Engineer: The target is the toxin YafO from Salmonella enterica I: MIRVCFAPEKTSINDVEKTYAIMLARYLSNERAISGYIGCWGGFERQTINANHIHKLHIKTPEETPWGKNIKQSDRKSDSFLIYASHYMFRNYYLFIGILHPDAHKRINQLLPGIISFSENNFQNRNERELRDLLCIS

The starting nanobody, numbered sequentially along its chain, is: EVQLVESGGGLVQPGGSLRLSCAASGYTSSIFFMGWYRQAPGKGREFVAAINDRGRLYYADSVKGRFTISRDNSKNTVYLQMNSLRAEDTAVYYCAAGSYQDLGYLYWGQGTQVTVSS

Co-folded model of the target and the binder:
Amino acid sequence: MIRVCFAPEKTSINDVEKTYAIMLARYLSNERAISGYIGCWGGFERQTINANHIHKLHIKTPEETPWGKNIKQSDRKSDSFLIYASHYMFRNYYLFIGILHPDAHKRINQLLPGIISFSENNFQNRNERELRDLLCIS
Amino acid sequence: EVQLVESGGGLVQPGGSLRLSCAASGYTSSIFFMGWYRQAPGKGREFVAAINDRGRLYYADSVKGRFTISRDNSKNTVYLQMNSLRAEDTAVYYCAAGSYQDLGYLYWGQGTQVTVSS
Repeated sequence: MIRVCFAPEKTSINDVEKTYAIMLARYLSNERAISGYIGCWGGFERQTINANHIHKLHIKTPEETPWGKNIKQSDRKSDSFLIYASHYMFRNYYLFIGILHPDAHKRINQLLPGIISFSENNFQNRNERELRDLLCIS
Repeated sequence: EVQLVESGGGLVQPGGSLRLSCAASGYTSSIFFMGWYRQAPGKGREFVAAINDRGRLYYADSVKGRFTISRDNSKNTVYLQMNSLRAEDTAVYYCAAGSYQDLGYLYWGQGTQVTVSS
């Protein structure tokens, strides 16, 4: 079962974060009907710091018109990203990092070293028991 | 709010050394990531080095073995020791900090010029 988790310092989850975490969990579970707010997937290859476990999804924000069903995922591009991490060992665990909006393309490369550091300290370094202690959505 | 103040830039010959300092003030308890970026003329800002709140060190490949990041006991000041400097290290060096309050944002200092020339 896919588990989309939040960082241990996260004391509350707002409605937007919860909505996008649920959509992310459904996407990662390979549900057939991808949300119209979920778009093109990408990784961060060839970075000066190893970002193999950090991922982005192009998204529509709640205020925007979602993509139509006739637009395939790979064509769904935007300048708003949902950023998440996959766990290097326990592959059913993912970390919801955040939504980057606006100007995601311009901002993401400067943010990646901090995002990688955050993931390593608060997610990748956890064993399975410690991962179960995180606030997660399935 | 976090404020960052850099110092230590200057002119140095190739092969020389400089030490940069960055002092953080304000809501510093929320800082999880603090380090250095640089911007050469006509280029974008690139990552150089950082230290996180648990003491893990991060370096760009281009500076590994030449630059060392460290932190004082208060954890509010970071240092960049730059050795074996090369002409391509010439840039404005910016201190940056990431806060738990907003992972989509970096606080920036004003920048300090480092010039490596014979």

Analyst: Every structure and outcome here comes from computational prediction, and none from measurement.

Engineer: The first step is Y to R at position 105, in CDR3. Does it reduce the binder's affinity for the target?

Analyst: No, it raises the predicted affinity, and this design becomes the baseline. The tyrosine only grazes the target's L111, and so does the arginine, so the contacts don't explain the gain.

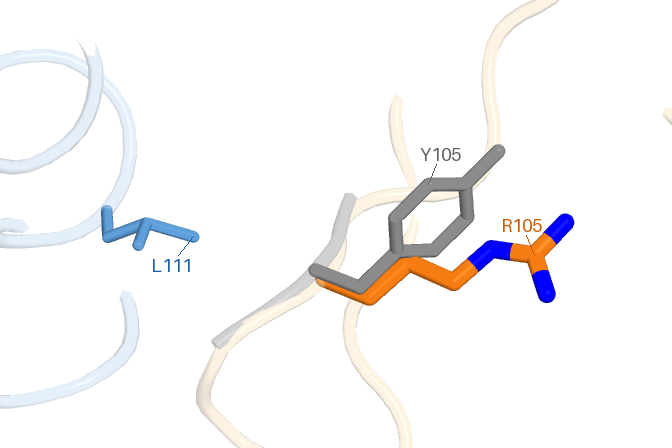
Y to R at position 105 beside target L111, with the old side chain in gray, the new one in orange and the target in blue. These views use one predicted model apiece and draw its polar contacts as dashes; only those that persist from model to model count as bonds in the text.

Engineer: With L to P at position 103, also in CDR3, would you call the result a stronger or weaker binder?

Analyst: Much weaker, as predicted. The binder's L103 rests against the target's F118, and with proline no reliable complex emerges. Proline has less reach and restricts the backbone, so it may both forfeit that hydrophobic contact and distort the loop.

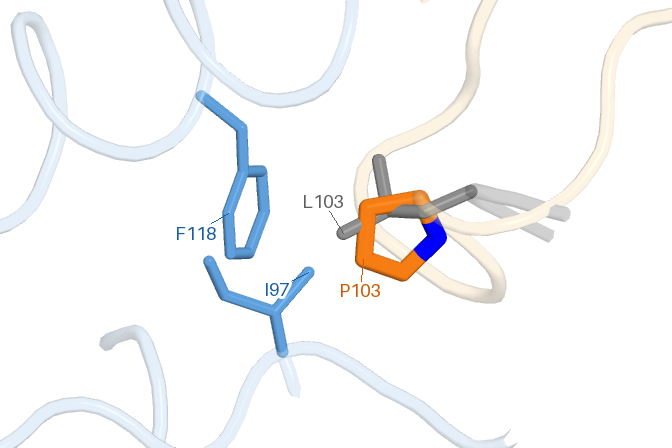
L to P at position 103, with target I97 and F118.

Engineer: Does D to E at position 53, in CDR2, bring about stronger binding than the baseline's?

Analyst: No, predicted binding roughly matches it, so D53 stays. Either acid forms a hydrogen bond with the target's N121, which suggests there is room for the extra methylene but nothing to gain from it.

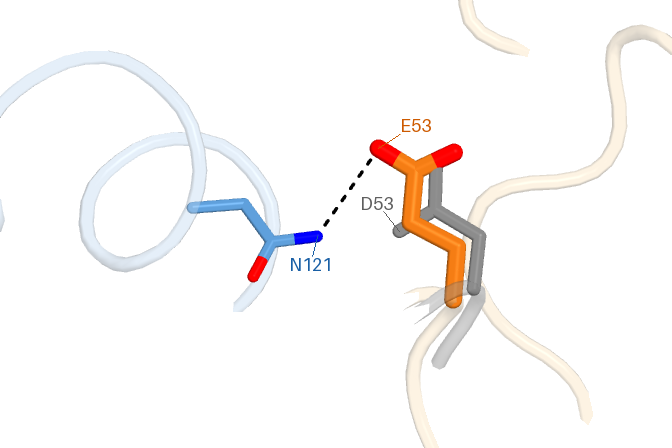
D to E at position 53, with target N121.

Engineer: Does R to T at position 54, next along CDR2, make this a weaker binder?

Analyst: No, modelled binding is essentially unchanged, and the baseline stands. The arginine lies against the target's N121 and hydrogen-bonds to its backbone. Threonine also finds a hydrogen bond to N121, so the long, charged side chain seems dispensable.

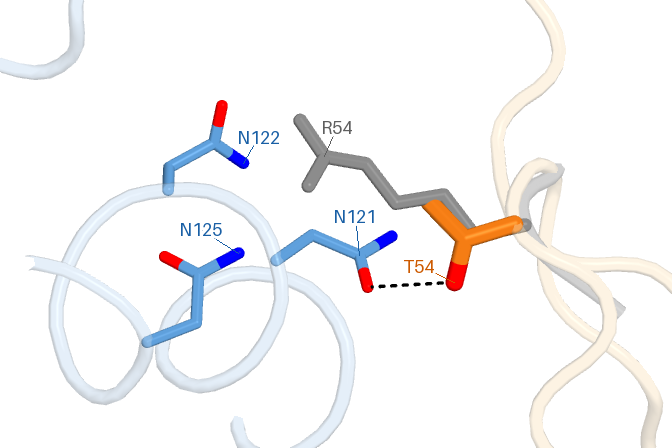
R to T at position 54, with target N121, N122 and N125.

Engineer: Does N to T at position 52, in the same loop, reduce affinity?

Analyst: Yes, predicted affinity falls sharply. The binder's N52 hydrogen-bonds to S117 and N121 on a target helix, while the threonine variant has no dependable placement. An amide can donate and accept hydrogen bonds at its tip, and the shorter, branched threonine probably cannot span those partners.

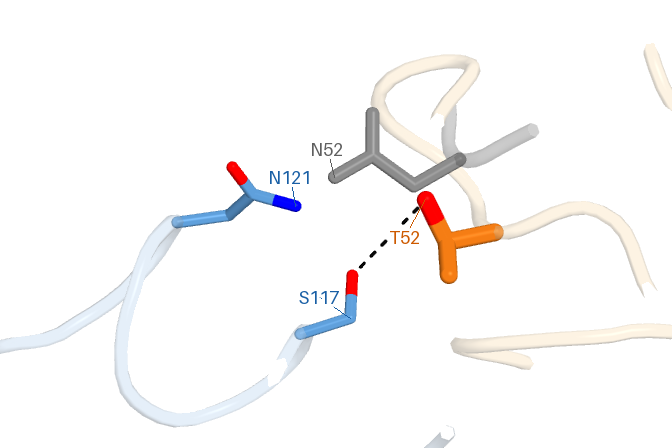
N to T at position 52, with target S117 and N121.

Engineer: And with N to Y at position 52, is the binder stronger or weaker?

Analyst: Far weaker in the prediction, again without a trustworthy complex. Tyrosine has a polar tip, but on a bulky ring. With both a shorter and a larger replacement faring badly, I infer that the target's S117 and N121 suit asparagine's particular size and geometry.

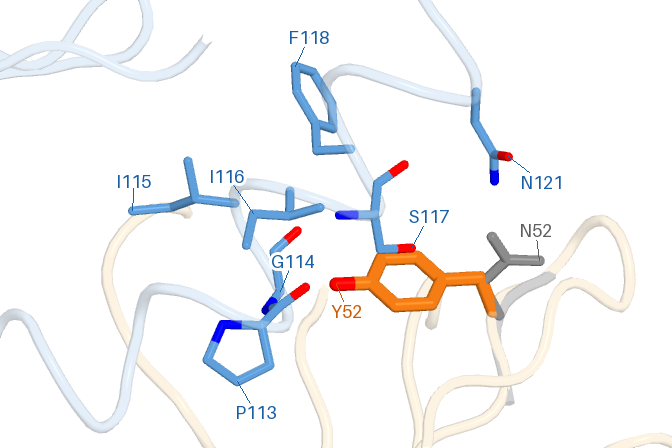
N to Y at position 52, overlaid on the baseline pose, with target residues including G114, S117, F118 and N121.

Engineer: Does R to D at position 56, still in CDR2, give stronger binding?

Analyst: No, computed binding weakens greatly. The binder's R56 makes a salt bridge with the target's E120. How the variant would sit is uncertain, but aspartate cannot form that bridge and would bring negative charge toward an acid.

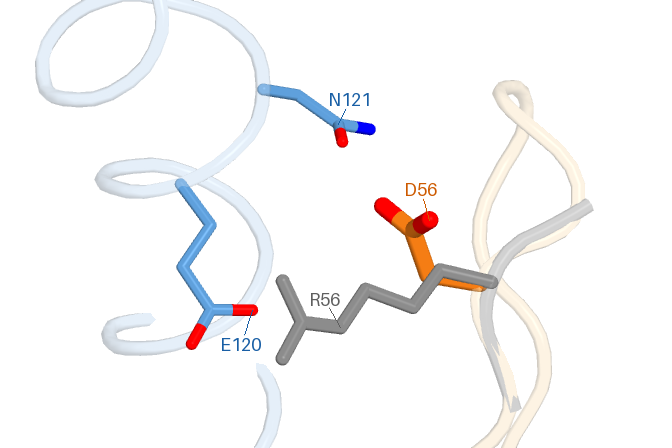
R to D at position 56, overlaid on the baseline pose, with target E120 and N121.

Engineer: Does R to Y at position 54 weaken the binder?

Analyst: No, predicted binding is about the same, and R54 stays. Tyrosine leans on the target's N121 without the arginine's hydrogen bond to the backbone. Since arginine, threonine and tyrosine perform alike, neither charge nor that bond appears essential.

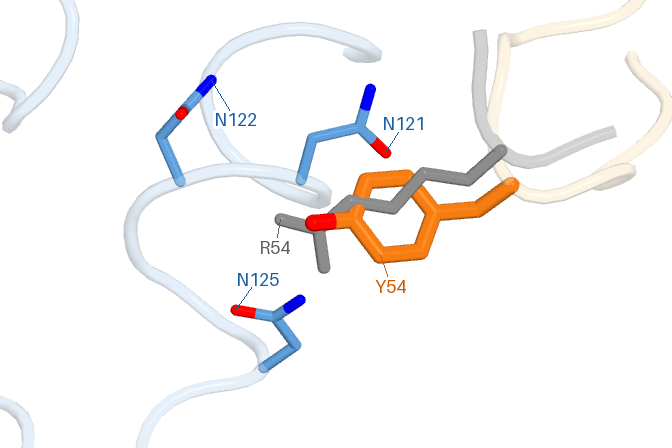
R to Y at position 54, with target N121, N122 and N125.

Engineer: Back in CDR3, does Y to W at position 100 lower affinity?

Analyst: Yes, it lowers the predicted affinity by a wide margin. The baseline's Y100 touches the target's E9 and F118, but with tryptophan the complex is not modelled convincingly. The broader, rigid double ring may not fit between them.

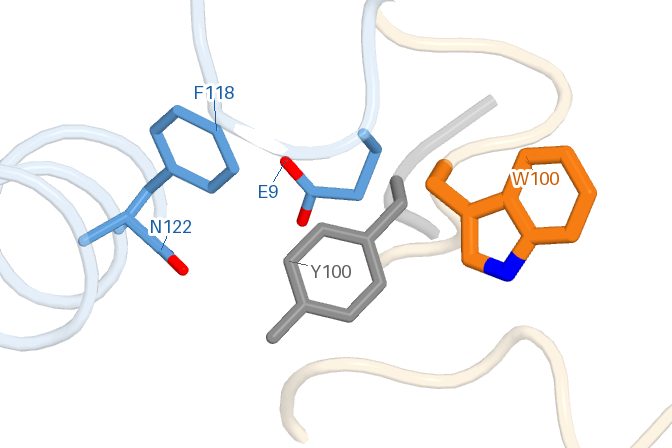
Y to W at position 100, overlaid on the baseline pose, with target E9, F118 and N122.

Engineer: Would F to L at position 32, in CDR1, leave a stronger or weaker binder?

Analyst: A much weaker one is predicted, with no clear binding arrangement. The binder's F32 lies over the target's G114 and F118. Glycine has no side chain, leaving a stretch of helix that a flat ring can cover. Leucine is hydrophobic too, but probably lacks the shape.

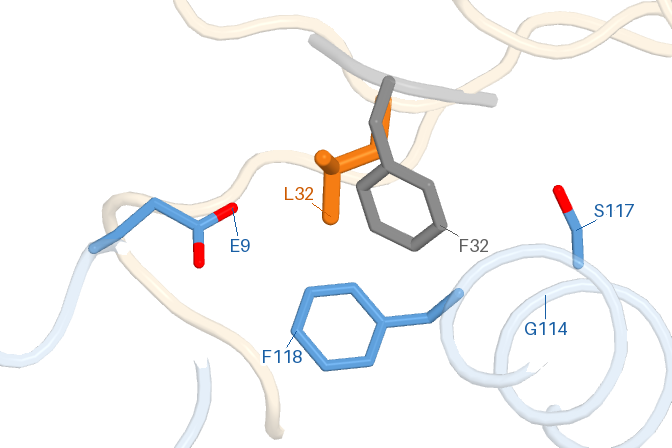
F to L at position 32, overlaid on the baseline pose, with target E9, G114, S117 and F118.

Engineer: Does L to G at position 106, in CDR3, strengthen binding?

Analyst: No, modelled binding becomes far weaker. The binder's L106 nestles against the target's Q110 and L111, and the glycine variant cannot be placed with confidence. Removing the side chain likely leaves a gap there and may loosen the loop.

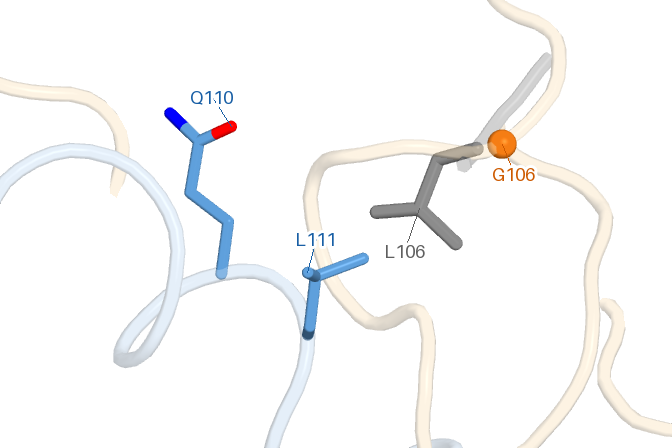
L to G at position 106, overlaid on the baseline pose, with target Q110 and L111.

Engineer: Does F to R at position 32 make it a weaker binder?

Analyst: Yes, far weaker by prediction, and its position on the target is unresolved. Arginine would put a flexible, charged chain where the ring covers the target's G114 and F118. Together with leucine, this suggests that neither hydrophobicity nor size alone replaces phenylalanine.

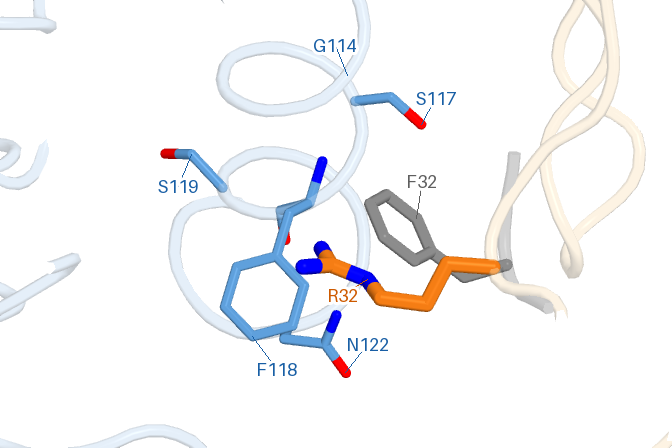
F to R at position 32, overlaid on the baseline pose, with target residues including G114, S117 and F118.

Engineer: Does Y to E at position 58, in CDR2, cost affinity?

Analyst: Yes, a great deal of predicted affinity. The binder's Y58 rests on the target's S117 and E120 and hydrogen-bonds to E120. Glutamate yields no credible complex, plausibly because it removes both ring and donor while setting one acid beside another.

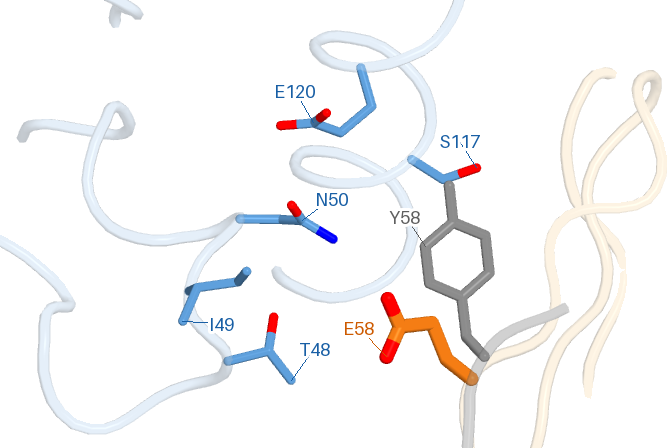
Y to E at position 58, with target residues including I49, S117 and E120.

Engineer: What about Y to F at position 58: stronger or weaker?

Analyst: Much weaker in the computation, and again the binding mode is uncertain. Only the hydroxyl is removed, so the ring alone seems insufficient. Neither replacement can donate the hydrogen bond to the target's E120, which may account for both results.

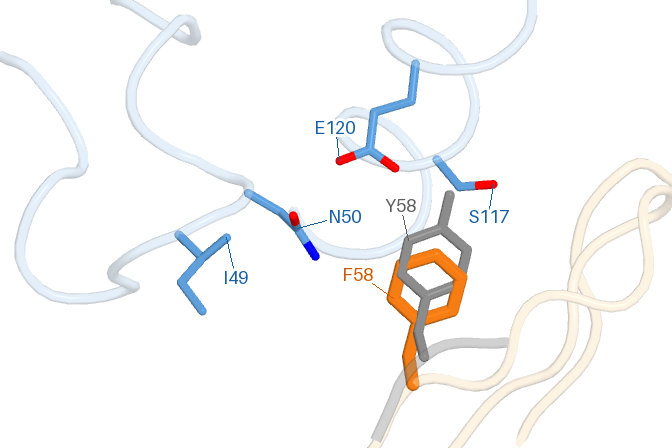
Y to F at position 58, with target I49, N50, S117 and E120.

Engineer: Does R to S at position 105 bring stronger binding than the baseline's?

Analyst: No, predicted binding is comparable, so R105 is kept. Serine, like arginine, just brushes the target's L111, and the binder's neighboring L106 loses its contact with the target's Q110. The earlier gain may therefore owe more to removing tyrosine than to adding positive charge.

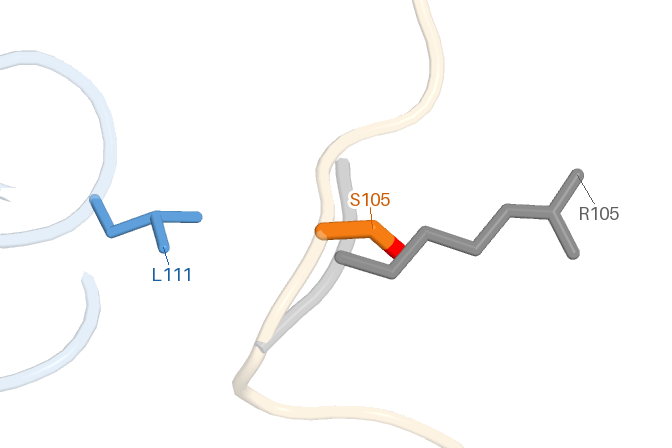
R to S at position 105, with target L111.

Engineer: Does Y to R at position 100 make the binder weaker?

Analyst: No, computed binding is about level, and the baseline holds. Arginine keeps tyrosine's contacts with the target's E9 and F118 and adds a salt bridge to E9, while the binder's L103 picks up the target's I97. Added contacts need not pay off, perhaps here because pairing charges means stripping water from them.

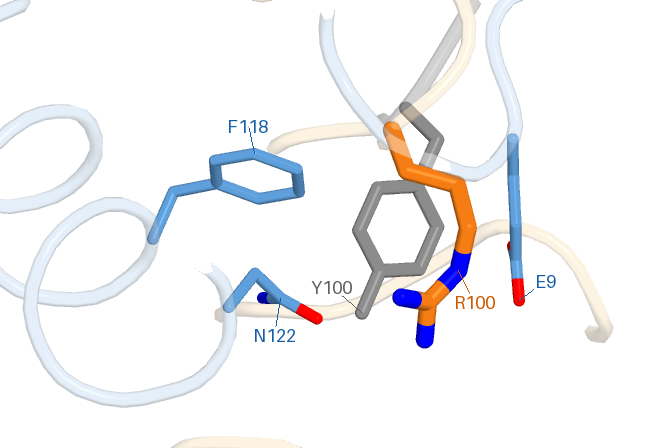
Y to R at position 100, with target E9, F118 and N122.

Engineer: Does R to P at position 56 reduce affinity?

Analyst: Yes, predicted affinity drops steeply, and no well-defined complex remains. Proline cannot make arginine's salt bridge to the target's E120 and may also bend CDR2. As both aspartate and proline fare badly, the missing bridge is a plausible common cause.

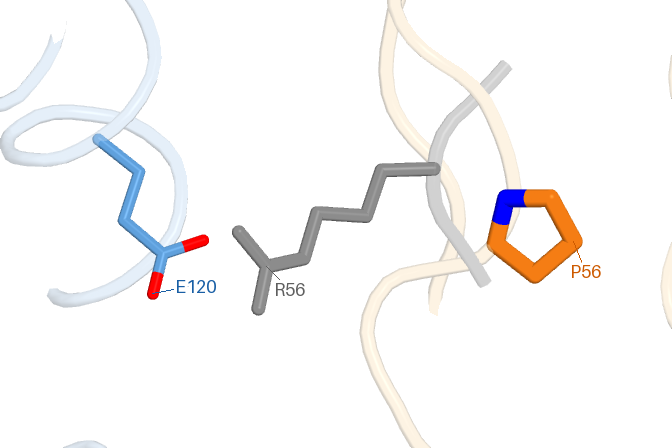
R to P at position 56, with target E120.

Engineer: With Y to D at position 100, would you call the result stronger or weaker?

Analyst: Stronger, as predicted, and it becomes the baseline. Aspartate keeps tyrosine's contact with the target's F118, but sits near the like-charged E9, which should be unfavorable. Elsewhere, the binder's Y58 gains a hydrogen bond to the target's S117, and its framework D61 gains a backbone-to-backbone hydrogen bond with the target's T48. The local contacts don't explain the improvement. A smaller residue may let the binder settle differently, which would fit tryptophan faring badly and arginine matching tyrosine.

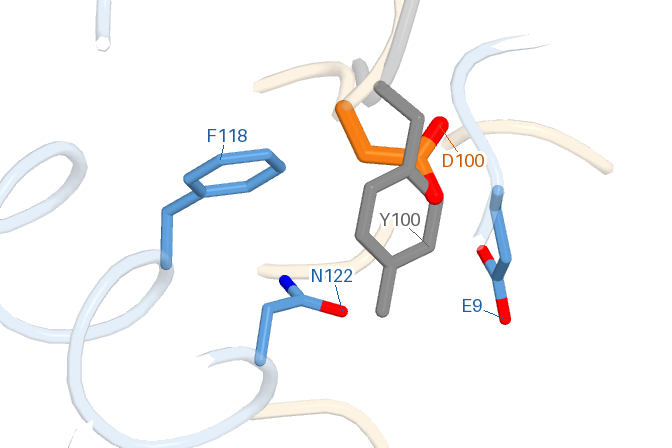
Y to D at position 100, with target E9, F118 and N122.

Engineer: Which design is best overall?

Analyst: The one carrying Y to R at position 105 and Y to D at position 100. Its complex is modelled confidently, and it is predicted to bind far better than the start: EVQLVESGGGLVQPGGSLRLSCAASGYTSSIFFMGWYRQAPGKGREFVAAINDRGRLYYADSVKGRFTISRDNSKNTVYLQMNSLRAEDTAVYYCAAGSDQDLGRLYWGQGTQVTVSS

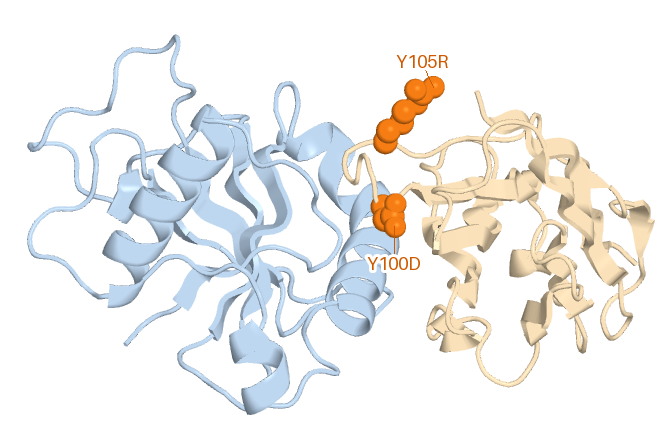
The whole final complex, with the target in pale blue, the binder in pale orange and the side chains that differ from the start as orange spheres.

Engineer: So what does this target want from a binder?

Analyst: The predictions favor close coverage of the target's helical surface from Q110 to N121. On the binder, that means phenylalanine at 32 over the target's G114 and F118, and leucines at 103 and 106 against its F118 and its Q110 and L111, respectively. In CDR2, they favor asparagine at 52 for the target's S117 and N121, with arginine at 56 and a hydroxyl-bearing tyrosine at 58 for its E120. The binder's F33, Y37, F47, G104 and W108 also make contact, but no edit tests them.

Binder positions 53 and 54 tolerate the replacements tried. At 105, arginine is favored over tyrosine, with serine comparable to arginine. At 100, aspartate does best despite the target's nearby E9, so charge pairing alone is a poor guide. The predictions argue against tryptophan at 100, proline at 56 or 103, glycine at 106, acids facing the target's E120, and even modest changes at 32, 52 and 58.